# Reworking an antibody against a bacterial DUF1874 domain-containing protein

Our target is a DUF1874 domain-containing protein from Bacteria.

Target sequence: MQPISTTPASLPIGIFNGTVVTTDGLYRVQQISVEAARALVSNQAITSAVGHQAAAHLISEILGVFVAENRIQFIQQPGQLAIAIKLNIRPPEGAVLSKEEMLSIGYTLRLIERLE

Starting antibody, heavy chain (HC) and light chain (LC), each numbered sequentially: VH: EVQLQESGAELMKPGASVKISCKATGYSILVIYMEWIKQRPGHSLEWIGEIFPDSGQAYYNEKVKGKVTFTADASSNTAYMQLSSLTSEDSAVYYCARDLAGDTYWGQGTTLTVSS VL: DIELTQSPATLSVTPGDSVSLSCRASQSVEKRLHWYQQKSHESPRLLIKYVSRSASGIPSRFSGSGSGTDFTLSINSVETEDFGVYFCQQTYGNTATFGGGTKLDIK

Structure prediction before any mutation:
């Protein structure tokens, strides 16, 4: 029986708030600009693991695509991409921030590729 | 569809410099490293190095330090490799390549001939 | 640099034969060993990444195995389109390196 060939690029890009991966593996990690992150997500399916509504809204504004609130543990698969967003200040749960307040929150974006 | 289109063949004299281009279509070069590979006739492949266009960070094979410089231009979605002080040892086909999560693409190759 | 030694240098076969190509590293590269195919006058094509993970669109007759220092690319039932040169590559060291290649010729 011939094994089915799958392409890692068909897996949705994981979006999560934080700095750590949850599974042992081989990873390549790069800090990326907003421009690079937006380019990446604009033509790809995504899956959210952002657990707070205010954070999900802010991350949606940063990435230029809809990122839903979804309280799950993100388990990154071999060959899957993820974007980790580290917010400098986590908005309080339930907070409604003005656009100006959201834009003042600093953040770091990292592209995480799980190789193995 | 992702494509890497390299500049045309070059015929150069010893001591000159040349700049080879690699234009990407179907994706933004900002999202991943661009690699450069050399192949002399009848020889194996030789990794020259890579650049992360988003940051401009480049890594070079120790054997080519001082010979090769990588640059990239986001607005034209093009990566460049410049070779200086050309000798007959630089006659080869030069490839650009990109691998994102196992999804790989190679340019068609640029033939460089250095002859007196 | 980590040296990769491929054997045999040339392998002559008839379509339908099954073959194994060897790559030996001068030190452990763990599982950071990849296989490429290059046909005459073409760019290399990735076949296998990380020892055994097939690249997109690669026929299932190609498979890889091994770890550490000894690696094998297997081609089950070679087809006429498979003739060309096969290279292994390691990405464990700071400088990626390629083996010298195995040429797969039609008998």
């Amino acid at each position: 029986m011939q094994p089915i060939s799958t392409t890692p690029a068909s897996l949705p890009i994981g979006i999560f708030n934080g700095t750590v991966v949850t599974t042992d593996g081989l990873y390549r990690v790069q800090q990326i600009s907003v421009e690079a992150a937006r380019a990446l997500v604009s033509n790809q399916a995504i899956t959210s693991a952002v657990g707070h509504q205010a954070a999900a809204h802010l991350i949606s504004e940063i990435l230029g695509v809809f990122v839903a609130e979804n309280r799950i543990q993100f388990i990154q698969q071999p060959g899957q991409l993820a974007i980790a967003i580290k917010l400098n200040i986590r908005p309080p749960e339930g907070a409604v921030l003005s656009k100006e307040e959201m834009l003042s929150i600093g953040y770091t974006l990292r592209l995480i590729e799980r190789l193995e | 569809e992702v494509q890497l289109q390299e500049s045309g063949a070059e015929l150069m004299k010893p001591g000159a410099s040349v700049k080879i281009s690699c234009k990407a279509t179907g994706y933004s070069i900002l999202v991943i490293y661009m690699e450069w590979i050399k192949q002399r006739p009848g020889h194996s492949l030789e990794w020259i190095g890579e650049i992360f266009p988003d940051s401009g960070q480049a890594y070079y094979n120790e054997k080519v330090k001082g010979k090769v410089t990588f640059t990239a231009d986001a607005s034209s979605n093009t990566a460049y490799m410049q070779l200086s002080s050309l000798t007959s040892e630089d006659s080869a086909v030069y490839y650009c390549a990109r691998d994102l999560a196992g999804d790989t693409y190679w340019g068609q190759g640029t033939t460089l001939t250095v002859s007196s | 640099d980590i040296e990769l030694t491929q054997s045999p240098a040339t392998l002559s076969v008839t379509p339908g034969d099954s073959v194994s190509l060897s790559c030996r590293a001068s030190q452990s590269v763990e599982k950071r060993l990849h296989w490429y195919q290059q046909k005459s006058h073409e760019s290399p094509r990735l076949l296998i990444k990380y020892v055994s993970r097939s690249a997109s669109g690669i026929p299932s007759r190609f498979s890889g195995s091994g770890s550490g220092t000894d690696f094998t690319l297997s081609i089950n039932s070679v087809e006429t389109e498979d003739f060309g040169v096969y290279f292994c590559q390691q990405t464990y060291g700071n400088t990626a390196t390629f083996g010298g290649g195995t040429k797969l010729d039609i008998k």

Every structure and every ranking here is computed, not measured, so real binding remains unknown.

## HC I32→E

We begin in the first heavy-chain loop, with I32→E. It ranks far worse than the parent, which stays as it is. In the parent, HC I32 makes only slight contact with target E113. With glutamate there, the model gives no pose it can stand behind. A likely reason is charge: the replacement brings a second acid close to an acidic target residue.

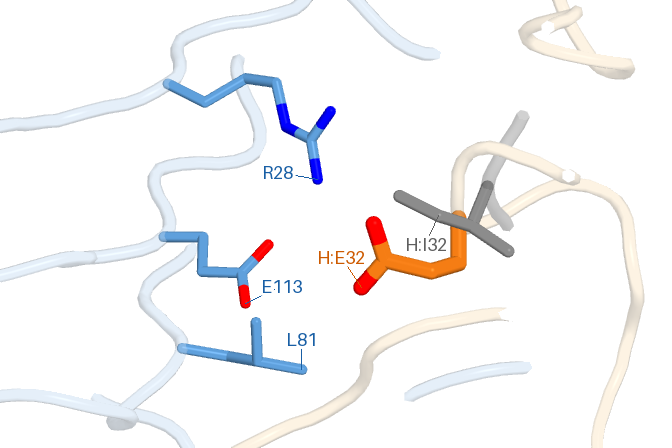
HC I32→E, with the old side chain in gray, the new one in orange and target residues R28, L81 and E113 in blue. Only one of the repeated predictions is pictured each time, with dashes for its possible hydrogen bonds; the text follows the consensus of the predictions, so the two can differ.

## HC Y33→F, D54→E and L100→F

Now three heavy-chain replacements arrive together: Y33→F, D54→E and L100→F. The trio is a far poorer predicted binder, and the parent is kept. Before the change, Y33 lies against target R28 and hydrogen-bonds to target Q30, D54 hydrogen-bonds to target S33 and its backbone, and L100 rests on target L81. Afterward the interface cannot be placed reliably. Phenylalanine lacks tyrosine's hydroxyl, so the side-chain bond to Q30 probably goes, but the step cannot say which replacement does the harm.

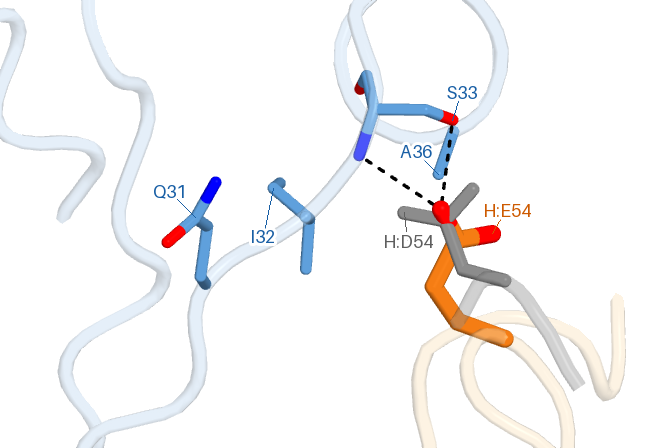
HC D54→E beside target residues Q31, I32, S33 and A36.

## HC D99→N

Next is a single replacement in the third heavy-chain loop, D99→N. It ranks better, and it becomes the new parent. D99 has no lasting contact with the target, whereas N99 hydrogen-bonds to target R28. The pose shifts too: LC Y50 gains packing on target L26, while HC E50 loses its salt bridge with R28. The new polar contact may help, but with one R28 contact gained and another lost, the contacts explain the gain only in part.

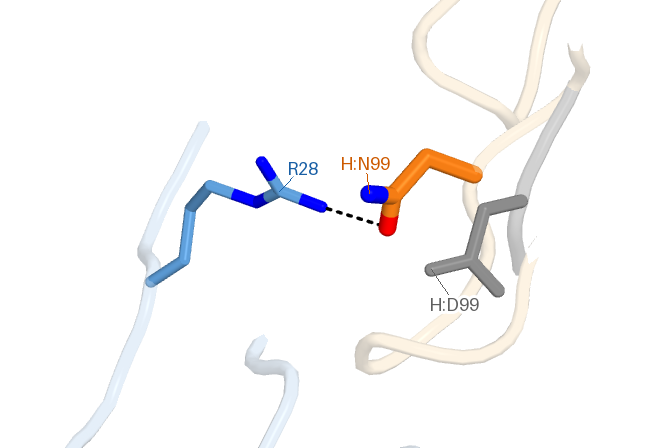
HC D99→N beside target residue R28.

## HC R98→I, HC Y105→I and LC R32→Y

This step spans both chains: HC R98→I, HC Y105→I and LC R32→Y. Predicted affinity is far lower, so the N99 parent carries on. HC R98 has no steady target contact to lose, but HC Y105 packs against target I4 and LC R32 against target L26. No trustworthy pose follows the change. Isoleucine is smaller than tyrosine and may cover I4 less well, though nothing here separates the three.

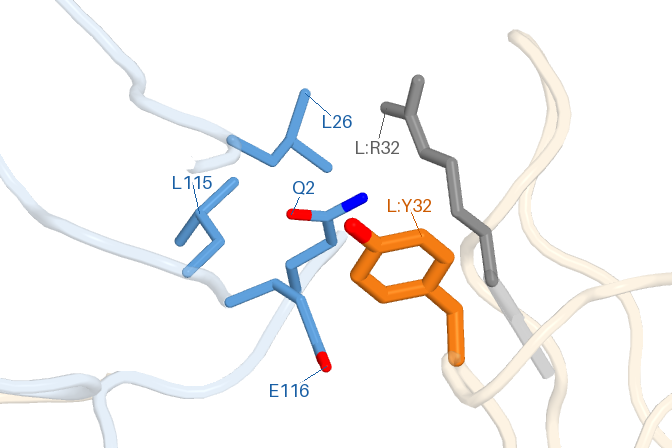
LC R32→Y beside target residues Q2, L26, L115 and E116.

## HC L30→R, Y33→S and L100→F

We return to the heavy chain with L30→R, Y33→S and L100→F. The result is a large predicted loss, and the parent stands. L30 sits on target E35 and A36, Y33 on R28, and L100 on L81; the model cannot settle on an arrangement for their successors. Serine is small and has no aromatic ring, so it probably cannot replace tyrosine's packing on R28. The other two replacements may share the blame.

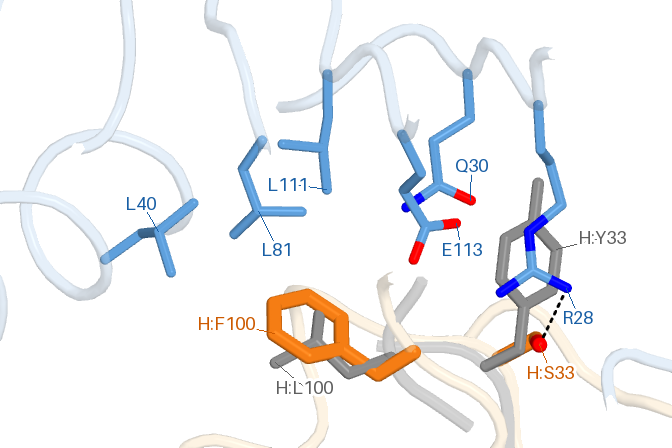
HC L100→F and Y33→S beside target residues R28, Q30, L40, L81, L111 and E113.

## HC V31→L, S55→V and G102→P

Here we have V31→L, S55→V and G102→P, all in HC. Together they rank far worse, and we keep the parent. V31 packs on target A36 and L40. S55 has a faint contact with Q30, and G102 has faint ones with R28 and L115. After the change, the predicted placement is unreliable. Leucine is bulkier than valine and may crowd this spot, but the step doesn't isolate it.

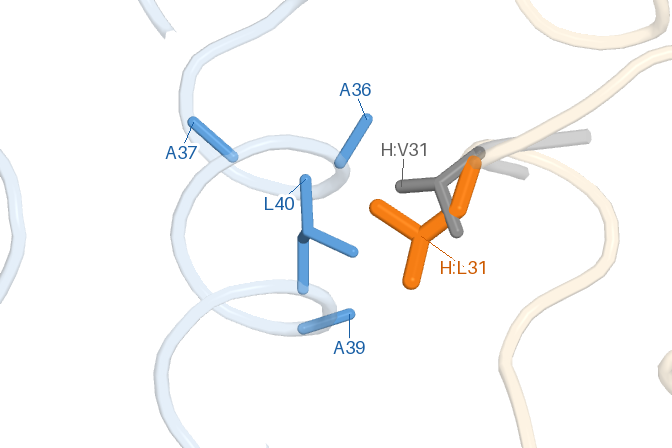
HC V31→L, laid onto the earlier design's pose, beside target residues A36, A37, A39 and L40.

## HC T104→V

T104→V, alone in HC, ranks worse, and the parent is unchanged. Neither threonine nor valine has a steady contact with the target, so any effect must be indirect. As the pose shifts, HC V31 loses target A36, F52 loses I32 and N99 loses its hydrogen bond to R28, while L100 gains packing on E113. Those losses fit the lower rank, but the contacts don't show why this residue causes them.

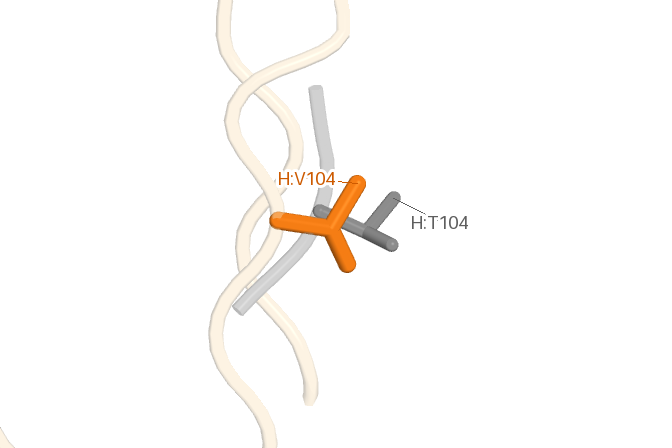
HC T104→V, with no target residue close enough to be drawn.

## HC Y33→N

This time Y33→N is tested alone in HC. It is expected to reduce affinity by a large margin, and the parent remains. Tyrosine packs on target R28; asparagine hydrogen-bonds to that same residue instead. HC V31 and F52 lose packing on target A36 and I32, and N99 now reaches R28 through its backbone rather than its side chain. One polar bond apparently doesn't make up for the lost aromatic surface.

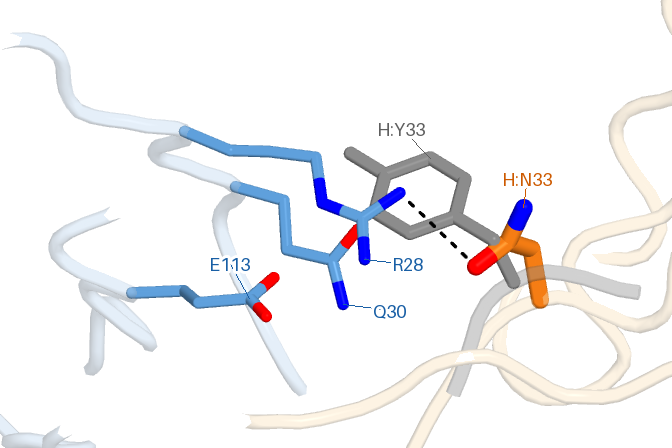
HC Y33→N beside target residues R28, Q30 and E113.

## HC L30→W, Y33→Q and R98→Y

L30→W, Y33→Q and R98→Y come as a group in HC. They rank far worse, and the parent holds its place. L30's packing on target E35 and A36 and Y33's on R28 are both put at risk, while R98 has no steady contact to give up. The resulting pose is too uncertain to read. Glutamine, like asparagine, lacks an aromatic ring, which may again cost packing on R28.

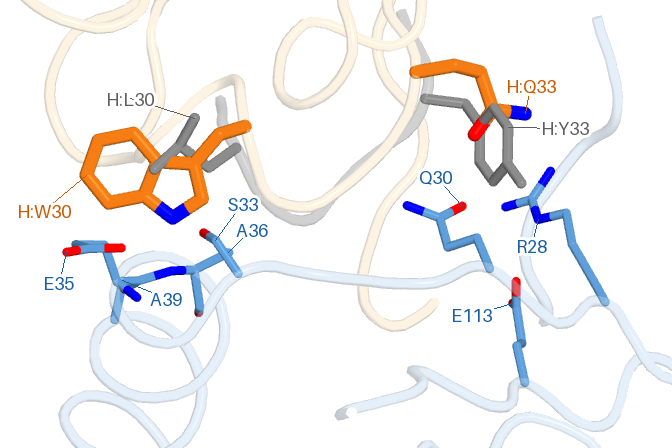
HC L30→W and Y33→Q beside target residues R28, Q30, S33, E35, A36, A39 and E113.

## HC N99→D, HC D103→N and LC R53→K

HC N99→D restores an earlier residue, and it comes with HC D103→N and LC R53→K. The set is a far poorer predicted binder, so N99 stays in the parent. D99 has no steady contact, where N99 hydrogen-bonds to target R28. N103 only grazes T7 and S10. LC R53 packs on P78, bonds to the backbone of L115 and forms a salt bridge with E116; K53 keeps just a weak touch on E116. The lost polar contacts plausibly matter, but the shares can't be divided.

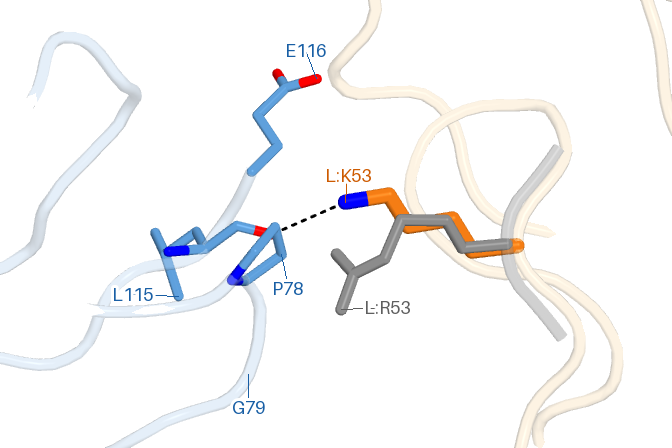
LC R53→K beside target residues P78, G79, L115 and E116.

## HC I32→V, L100→R and T104→V

Three more in HC: I32→V, L100→R and T104→V. This combination ranks better and becomes the parent. Positions 32 and 104 have no steady target contact before or after. R100 keeps L100's packing on target L81 and adds a hydrogen bond to Q44, while F52 gains L111 and A101 gains packing on E113. Arginine's polar end offers a plausible reason, but the gain belongs to the trio. T104→V ranks worse alone on the earlier parent, so its effect may depend on its partners.

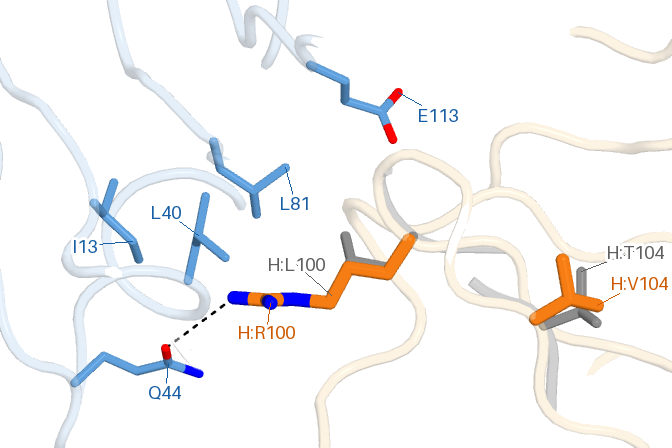
HC L100→R and T104→V beside target residues I13, L40, Q44, L81 and E113.

## HC V31→T, F52→L and A101→H

On this new parent we try V31→T, F52→L and A101→H in HC. Predicted affinity is far lower, and the parent survives. V31 packs on target I32, A36 and L40; F52 covers Q30, I32 and L111; A101 sits on G79 and E113, with a backbone hydrogen bond to E113. The model loses confidence in the whole arrangement. Histidine is much larger than alanine and may not fit, though any of the three could be responsible.

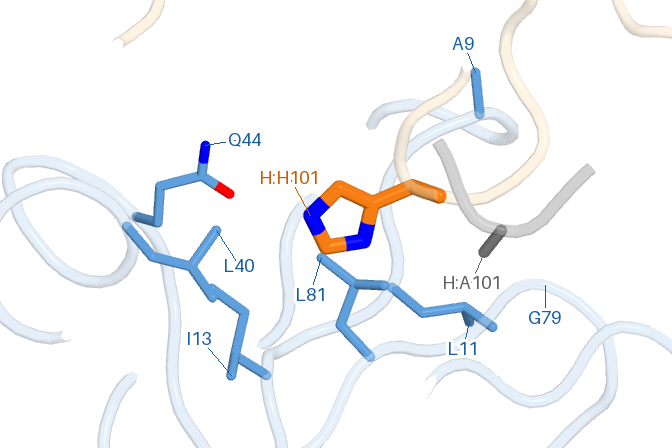
HC A101→H, laid onto the earlier design's pose, beside target residues A9, L11, I13, L40, Q44, G79 and L81.

## HC S28→R, HC L30→F and LC R53→K

Now HC S28→R and HC L30→F join LC R53→K. They rank worse, and we keep the parent. S28 gives up only a slight touch on target A39. F30 packs on A36 and A39 but no longer on E35. LC K53 keeps the salt bridge with E116 but loses the bond to L115's backbone, and HC N99 loses R28. Lysine keeps arginine's charge but has fewer polar groups, which may explain part of the loss.

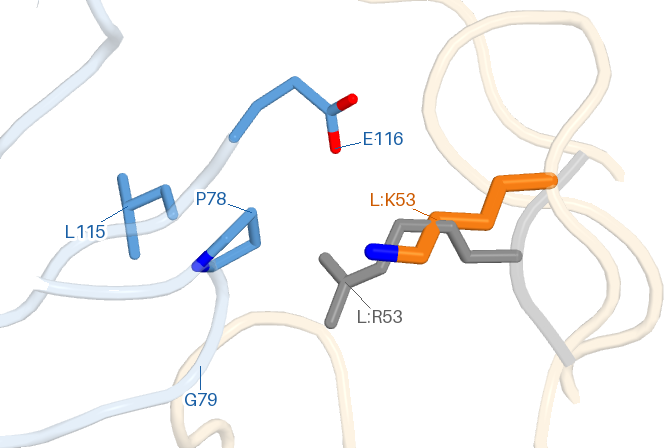
LC R53→K beside target residues P78, G79, L115 and E116.

## HC L30→I, HC D54→S and LC R32→K

HC L30→I, HC D54→S and LC R32→K make a worse-ranked set, and the parent continues. I30 keeps target A36 but loses E35. D54 gives up both hydrogen bonds at S33, and S54 leaves only a light touch on A36. LC K32 still packs on L26, as arginine does. The shorter, uncharged serine may account for much of this, but L30→I changes at the same time.

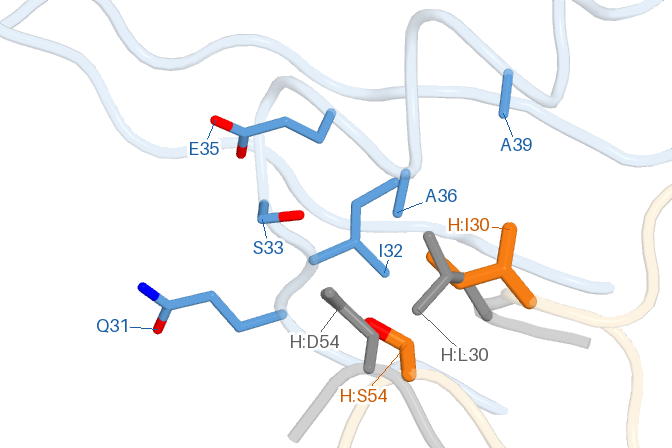
HC D54→S and L30→I beside target residues Q31, I32, S33, E35, A36 and A39.

## HC V31→P, HC Q57→N and LC G93→S

Next come HC V31→P, HC Q57→N and LC G93→S. The set is a better predicted binder and becomes the parent. HC 57 and LC 93 have no steady target contact in either version. P31 keeps packing on target L40 but gives up I32 and A36. So the listed contacts shrink while the ranking rises; they don't explain the gain, and no single replacement can claim it.

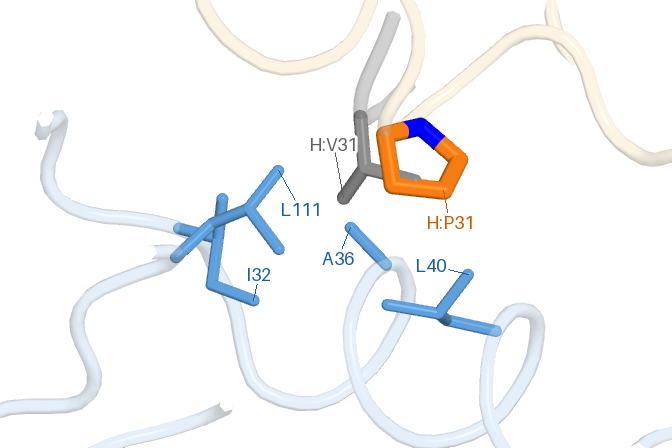
HC V31→P beside target residues I32, A36, L40 and L111.

## HC P31→F, HC F52→L and LC R53→P

HC P31→F, HC F52→L and LC R53→P are tried together. A large predicted loss follows, and P31, F52 and R53 remain. F52 spans target Q30, I32 and L111, while LC R53 holds P78, L115's backbone and E116. No dependable pose emerges. Proline has no charge, so it cannot form arginine's salt bridge with E116, one likely cost among several.

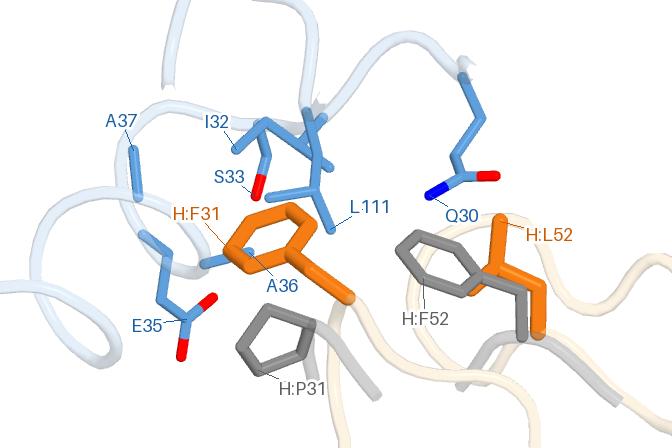
HC P31→F and F52→L, laid onto the earlier design's pose, beside target residues Q30, I32, S33, E35, A36, A37 and L111.

## HC R100→P

R100→P stands alone in HC. It ranks worse, and the parent is retained. R100 hydrogen-bonds to target S10 and Q44 and packs on L81; P100 has only faint contact with R28 and E113. The pose also shifts, costing F52 its packing on L111 and A101 its backbone bond to E113. Proline's small, nonpolar side chain probably cannot replace arginine's reach and polarity.

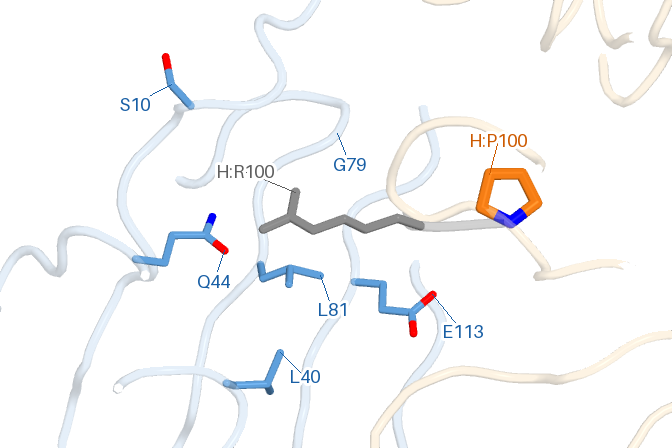
HC R100→P beside target residues S10, L40, Q44, G79, L81 and E113.

## The overall best

The parent that survives is our best design, and it ranks far better than the starting antibody. It carries HC V31→P, I32→V, Q57→N, D99→N, L100→R and T104→V, plus LC G93→S.

Best design, HC and LC: VH: EVQLQESGAELMKPGASVKISCKATGYSILPVYMEWIKQRPGHSLEWIGEIFPDSGNAYYNEKVKGKVTFTADASSNTAYMQLSSLTSEDSAVYYCARNRAGDVYWGQGTTLTVSS VL: DIELTQSPATLSVTPGDSVSLSCRASQSVEKRLHWYQQKSHESPRLLIKYVSRSASGIPSRFSGSGSGTDFTLSINSVETEDFGVYFCQQTYSNTATFGGGTKLDIK

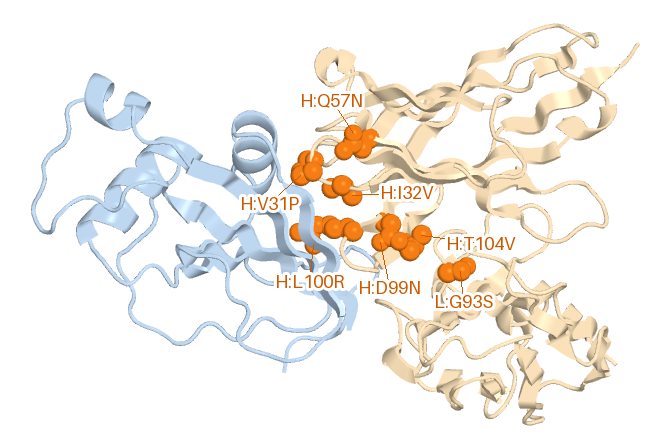
The whole final complex, target in pale blue and binder in pale orange, with side chains that differ from the start shown as orange spheres.

## What this target wants from a binder

The predictions favor an aromatic residue with a hydroxyl at HC 33, against target R28 and Q30. Asparagine alone ranks far worse there, and sets with phenylalanine, serine or glutamine do too. At HC 99 they favor asparagine over aspartate, and at HC 100 a long, polar arginine over proline, reaching S10 and Q44 while covering L81. Glutamate at HC 32, near E113, is best avoided.

Other lessons rest on grouped replacements, so hold them more loosely. Leucine at HC 30, phenylalanine at HC 52 and small alanine at HC 101 look worth keeping for packing. Aspartate at HC 54 suits the polar contacts at S33; sets with glutamate or serine there rank lower. LC R53 pairs charge with E116 and bonds to L115's backbone, and sets with lysine or proline fare worse. At HC 31, proline appears in a better set, while leucine, threonine and phenylalanine appear in far worse ones.

HC E50, which pairs with R28, and LC Y50, which packs on L26, L115 and E116, are never replaced, so their importance is untested. And contact lists go only so far: the set with P31 ranks better with fewer contacts, and V104 ranks worse alone yet belongs to a better trio.